The binder, a nanobody, covered a surface of a Bifidobacterium nucleotidyltransferase family protein where strands, loops and helices brought a cluster of aspartates alongside hydrophobic and other charged side chains. The structures and the effects of every change were inferred by computation, not measured.

Target sequence: MTRMMSVSEHVKTADDAPSMAAEHRAEQADLTPGRIASVARPIALRNRVSELYLFGSMARGEGKADSDIDFIYQFAPDANPQIDLIALRDELEHAFGRSVDLVRKTYVTDSQHDRLRELQRVLFANSITSKPMFRIV

Starting nanobody: EVQLVESGGGLVQAGGSLGLSCSASGLDIESYKMGWYRQAPGKQREFVARIYYDRSISYADTVKGRFTISRDNAKNTVYLQMNSLKPEDTAVYYCSSRPLGEERYWGQGTLVTVSS

Predicted structure:
Amino acid sequence: MTRMMSVSEHVKTADDAPSMAAEHRAEQADLTPGRIASVARPIALRNRVSELYLFGSMARGEGKADSDIDFIYQFAPDANPQIDLIALRDELEHAFGRSVDLVRKTYVTDSQHDRLRELQRVLFANSITSKPMFRIV
Amino acid sequence: EVQLVESGGGLVQAGGSLGLSCSASGLDIESYKMGWYRQAPGKQREFVARIYYDRSISYADTVKGRFTISRDNAKNTVYLQMNSLKPEDTAVYYCSSRPLGEERYWGQGTLVTVSS
């Protein structure tokens, strides 16, 4: 089966709560996809996000205390993307206490006109479709 | 191989200014998220300033209005201009480069000491 660009194939429910020990501040290092999803989902919804996926090192269970959190997003049609993207990034970064990267879904799915950009896009899309991804919204 | 080399650290009086540089090799900084972080003794590394690949910029609240991040793509170098320095700005400053979806590369750090 050819592994096509599908951001939804890796949807899964993750763990509920981490251990109680020292956890509220030290747990920045132990964020699971499930905890990321539970924090990010309400933020995404009030910022008019219609799709949100976790990818990257946090989705692979390879995250560190200072690792960025990577999301693929799509806004609802009624969003103002320029304003809503800034608000979304700011709220997510405050909630997680670390940098957040937001990649537009169409960057992953749509071909680019420029040959260098298209090569970069294809390499990126291939790198994430072979690895875990979690749908949040 | 990616290498990030910071320079420009040193001893400076409170209220003074200092400029840091981060020279990159093995990557083109124009295509990467570049940033500055710092770590004071006994503290965790914290964000200072970041310039995204779309040229947007973010600063930590504690440095807004005093620090300026910039880049020179031709020299493949990122800068941090630090003005109105305070003793609490004393730290080792690290340059970072982030490939999307992967872990960051870090420089070796450069020490900035701000004396009263």

Numbering is sequential along each chain, and residues are the binder's unless assigned to the target. Each variant was made from the current lead, initially the starting nanobody, and only improvements were carried forward.

## Positions 50 and 101

The p.Arg50Asp + p.Gly101Phe mutant was predicted to bind less avidly than the starting nanobody. Arg50 in CDR2 had formed a salt bridge with target Glu93, and the Gly101 backbone in CDR3 had hydrogen-bonded to target Arg60. Charge repulsion or crowding was plausible, but the mutant could not be placed reliably.

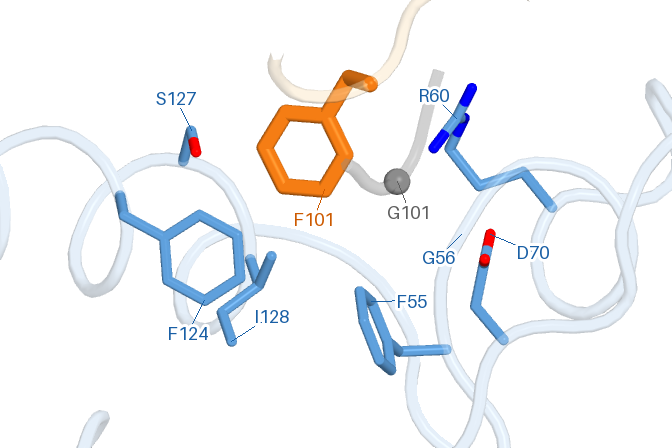
The p.Gly101Phe change (old side chain gray, new orange) with target Phe55, Arg60 and Phe124 (blue). These views use one predicted model apiece and draw its polar contacts as dashes; the text follows the consensus of the predictions, so the two can differ.

## Position 101

In the prediction, the p.Gly101Val variant looked like a worse binder than the current lead. Its placement was also uncertain. Both larger residues tried here accompanied losses, suggesting that the loop needed glycine's small size or flexibility.

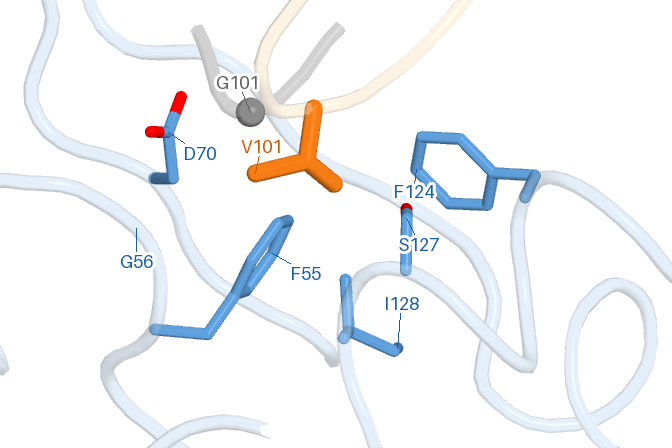
The p.Gly101Val change with target Phe55, Asp70 and Phe124.

## Position 58

The p.Ser58Lys form was predicted to grip more tightly and became the current lead. Ser58 had lacked a stable contact, whereas the longer, positive lysine reached target Glu93. Asp54 also gained a salt bridge to target Arg89, so CDR2 complemented both helical charges.

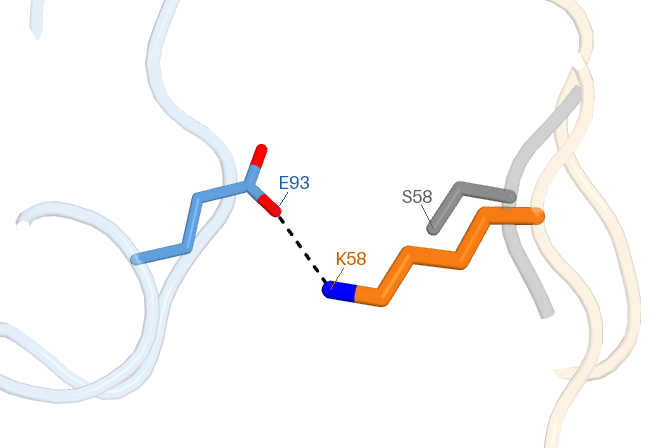
The p.Ser58Lys change with target Glu93.

## Positions 52 and 98

The p.Tyr52His + p.Arg98Ser mutant was expected to bind far less avidly. Tyr52 had rested against target Arg89 and Glu93, hydrogen-bonding to the latter, while Arg98 had paired with target Asp68, Asp70 and Asp101. No dependable arrangement emerged, and either change could have been responsible.

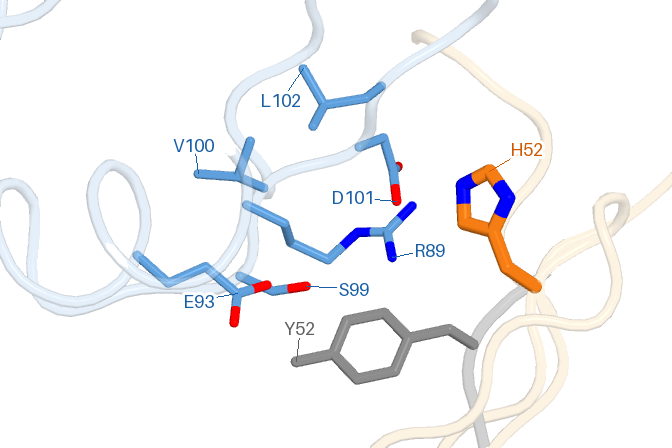
The p.Tyr52His change with target Arg89, Glu93 and Asp101.

## Positions 31 and 50

As modelled, the p.Ser31Gln + p.Arg50Gln variant looked like a better binder, and both changes were kept. Gln31 in CDR1 lay against target Gln120, where serine had made no lasting contact. Arg50 had by then only grazed target Glu93 and Ser99, whereas Gln50 hydrogen-bonded to that serine. Either glutamine may have helped.

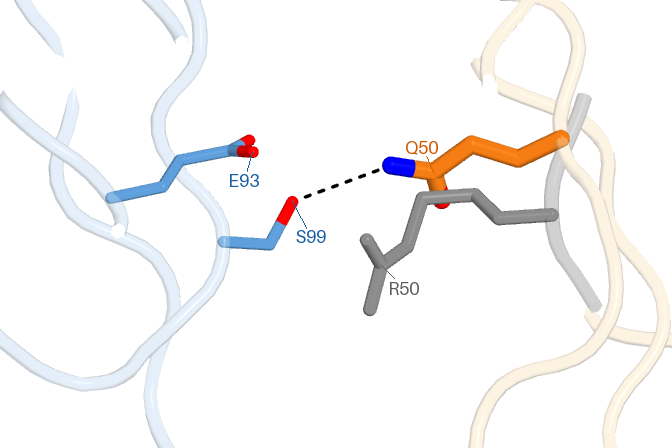
The p.Arg50Gln change with target Glu93 and Ser99.

## Positions 99 and 100

The p.Pro99Tyr + p.Leu100Pro form was computed to grip far more tightly and became the current lead. Unlike Pro99, Tyr99 settled against target Phe124, while Pro100 retained leucine's contacts with target Asp101, Val103 and Phe124. Tyr53 gained a hydrogen bond to target Asp101, although CDR3 lost links to target Ser57 and Arg60. Aromatic packing and a reshaped loop may together have outweighed those losses.

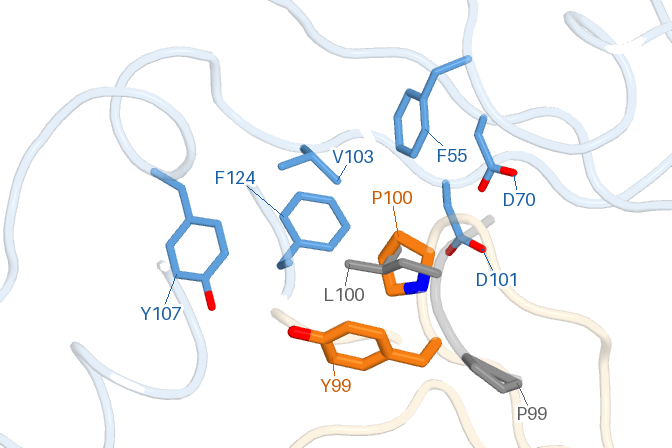
The p.Pro99Tyr + p.Leu100Pro changes with target Asp101, Val103 and Phe124.

## Position 54

The p.Asp54Leu mutant was predicted to bind far less avidly. Uncharged leucine could not replace the salt bridge to target Arg89 and found no regular partner. Tyr53 also lost contact with target Asp101, suggesting a wider disturbance of CDR2.

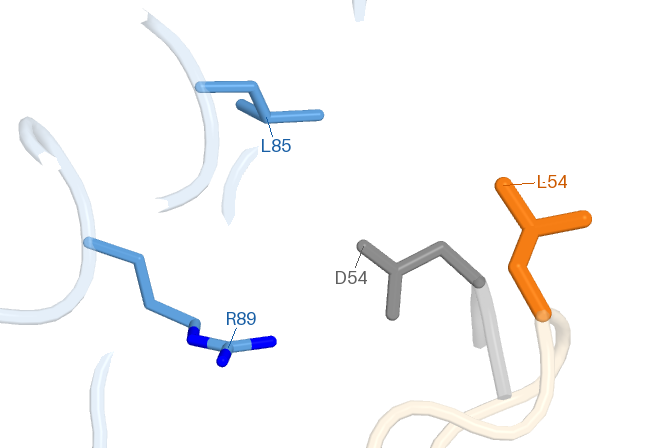
The p.Asp54Leu change with target Leu85 and Arg89.

## Arginine at position 52

The p.Tyr52Arg variant looked like a far worse binder in the prediction. Arginine formed salt bridges with target Glu93 and Asp101, but put a positive charge beside target Arg89, against which the neutral ring had rested. Gln50 and Tyr53 also lost hydrogen bonds. Repulsion and disturbed neighbors probably outweighed the new pairings.

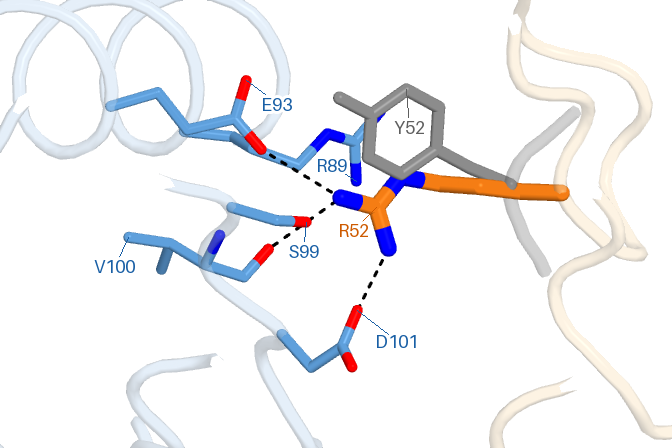
The p.Tyr52Arg change with target Arg89, Glu93 and Asp101.

## Positions 33 and 100

The p.Lys33Arg + p.Pro100Ile form was expected to grip far less tightly. Arg33 kept lysine's salt bridges to target Asp68 and Asp101 but lacked its hydrogen bond to target Ser99. Ile100 extended proline's contacts to target Phe55, Asp70 and Leu102. That broader packing apparently could not offset losing the hydrogen bond, proline's rigidity, or both.

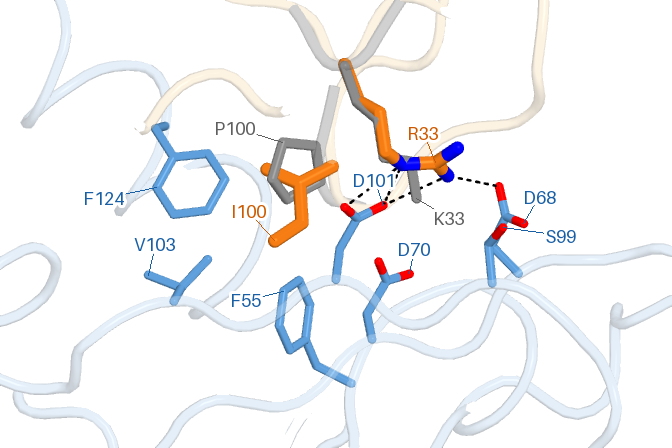
The p.Lys33Arg + p.Pro100Ile changes with target Phe55, Asp68, Ser99 and Asp101.

## Positions 58 and 100

The p.Lys58Arg + p.Pro100Leu mutant was computed to bind far less avidly. Arg58 still paired with target Glu93, and Leu100 added target Phe55 to proline's contacts. However, Asp54 and Ser56 lost their bonds to target Arg89, as did Gln31 to target Gln120. New hydrogen bonds from Glu103 to target Ser57 and Ser67 seemed insufficient compensation.

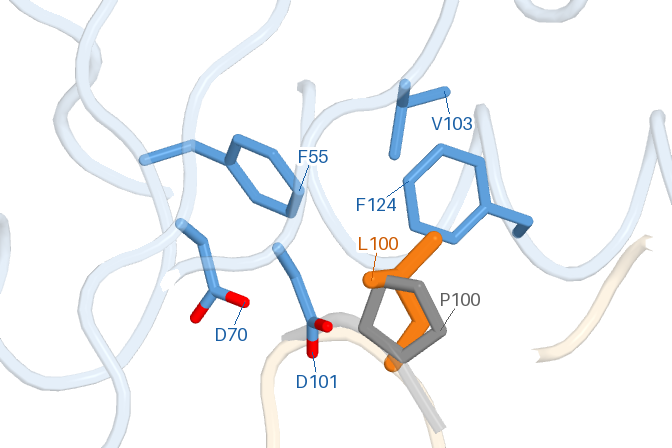
The p.Pro100Leu change with target Phe55, Val103 and Phe124.

## Positions 52 and 100

As modelled, the p.Tyr52Phe + p.Pro100Thr variant looked like a far worse binder. Phe52 still lay against target Arg89 but, lacking a hydroxyl, lost the hydrogen bond to target Glu93. Thr100 touched target Phe55 and Phe124 but gave up target Asp101 and Val103. The Asp54 salt bridge also disappeared, and neither change could be blamed alone.

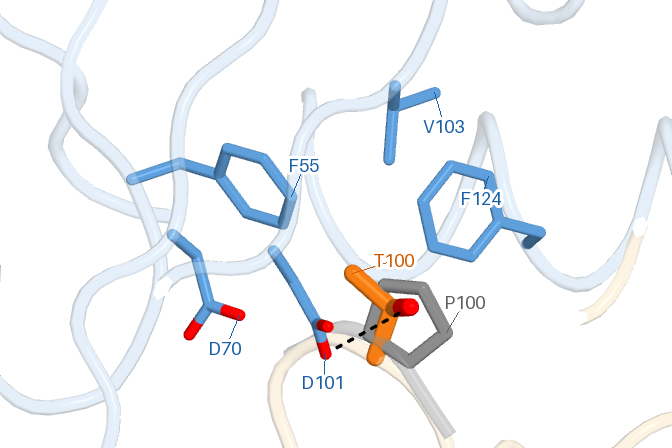
The p.Pro100Thr change with target Phe55, Val103 and Phe124.

## Histidine at position 52

The p.Tyr52His mutant was predicted to bind far less avidly. Histidine lost tyrosine's contacts with target Arg89 and Glu93 and merely brushed target Asp101, while Gln31, Gln50 and Tyr53 lost hydrogen bonds. The smaller ring probably lacked the necessary reach.

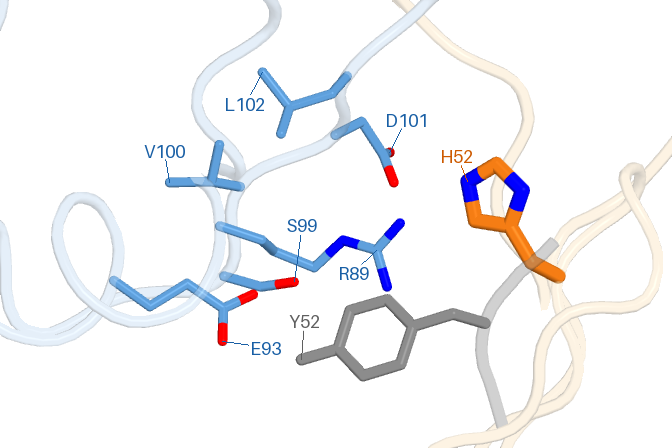
The p.Tyr52His change with target Arg89, Glu93 and Asp101.

## Position 31

The p.Gln31Asn variant looked like a worse binder by computation. Gln31 had hydrogen-bonded to target Gln120, whereas asparagine, one methylene shorter, made no persistent contact. Side-chain length may therefore have mattered, although Tyr53 also stopped resting against target Asp101.

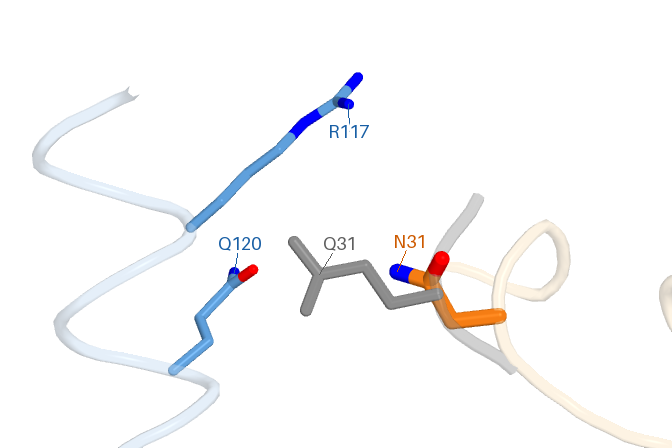
The p.Gln31Asn change with target Arg117 and Gln120.

## Positions 98 and 99

The p.Arg98Tyr + p.Tyr99Arg form was expected to grip far less tightly. The swap displaced the charge paired with target Asp70 and Asp101, and the ring lying against target Phe124. Each chemistry seemed to need its own position, though the resulting complex was too uncertain to interpret.

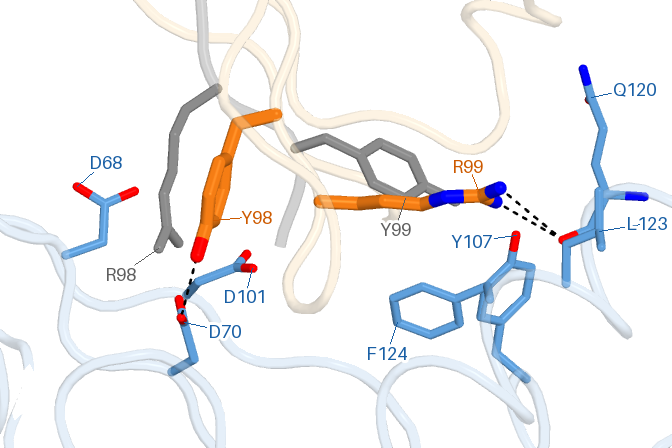
The p.Arg98Tyr + p.Tyr99Arg changes with target Asp70, Asp101 and Phe124.

## Position 98

The p.Arg98Val mutant was computed to bind far less avidly. Short, neutral valine lost arginine's salt bridges and scarcely reached target Asp68 and Asp101. Glu30 gained a salt bridge to target Arg117, but this apparently could not replace a positive charge in the aspartate cluster.

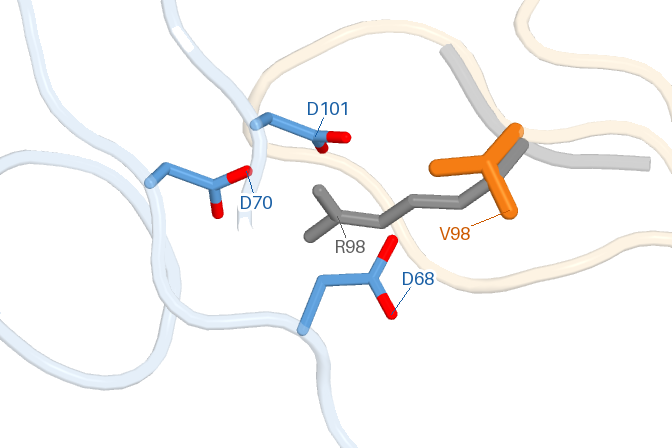
The p.Arg98Val change with target Asp68, Asp70 and Asp101.

## Positions 33 and 56

In the prediction, the p.Lys33Pro + p.Ser56Leu variant looked like a far worse binder. Lys33 had engaged target Asp68, Ser99 and Asp101, and Ser56 had hydrogen-bonded to target Arg89. Neither new side chain could supply such polar bonds, and proline may have distorted the backbone, but no reliable complex was obtained.

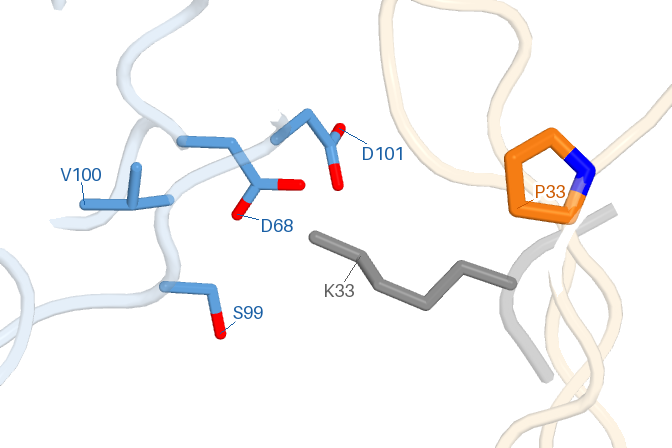
The p.Lys33Pro change with target Asp68, Ser99 and Asp101.

## Position 53

The p.Tyr53Arg form was predicted to grip more tightly and became the current lead. Tyr53 had leaned on and hydrogen-bonded to target Asp101, whereas Arg53 only skimmed target Val103 and Tyr107. Gln31 also lost its hydrogen bond to target Gln120. The contacts did not explain the gain.

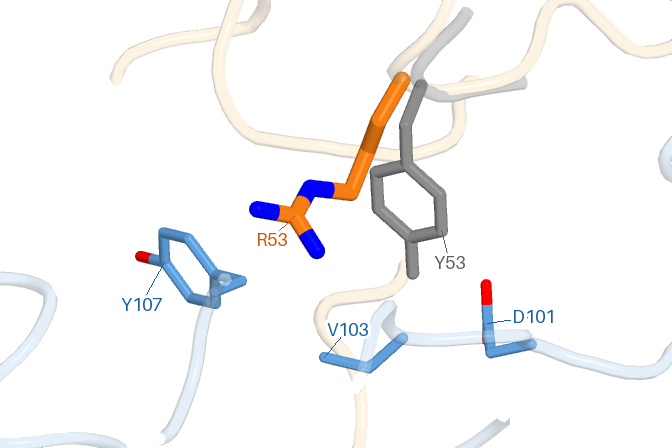
The p.Tyr53Arg change with target Asp101, Val103 and Tyr107.

## What the predictions favored

The best design carried p.Ser31Gln + p.Arg50Gln + p.Tyr53Arg + p.Ser58Lys + p.Pro99Tyr + p.Leu100Pro. Its interface was confidently modelled, and it was predicted to bind far better than the starting nanobody.

Final sequence: EVQLVESGGGLVQAGGSLGLSCSASGLDIEQYKMGWYRQAPGKQREFVAQIYRDRSIKYADTVKGRFTISRDNAKNTVYLQMNSLKPEDTAVYYCSSRYPGEERYWGQGTLVTVSS

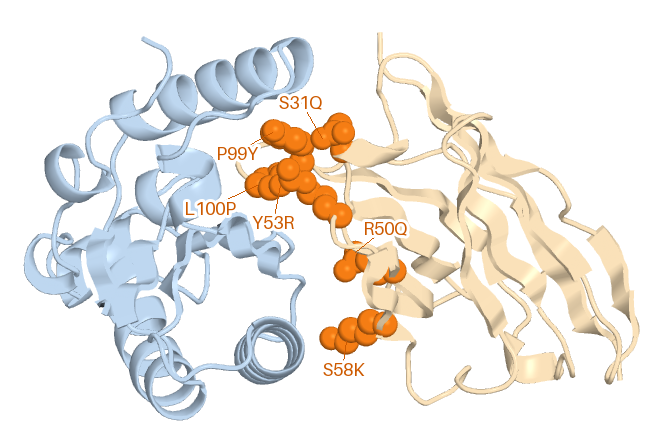
The final complex, with the target pale blue, the binder pale orange and side chains differing from the start as orange spheres.

The predictions favored a binder that matched three patches. The target's aspartate cluster (Asp68, Asp70 and Asp101) called for positive side chains, supplied by binder Lys33 and Arg98 with support from Arg104. The target's helical Arg89 and Glu93 were complemented by binder Asp54 and Lys58, with the Ser56 hydroxyl and the ring and hydroxyl of Tyr52 completing the patch. The target's hydrophobic Val103 and Phe124 suited aromatic Tyr99 and compact, rigid Pro100 as a pair. Gln31, Gln50 and Arg53 were also preferred, for less certain reasons.

The predictions argued against removing the charge at binder positions 54 or 98, replacing Tyr52, shortening Gln31 or enlarging Gly101. Every replacement of Pro100 fared far worse, though always alongside another change. Extra salt bridges or broader packing were no dependable substitute for preserving the fit across all three patches.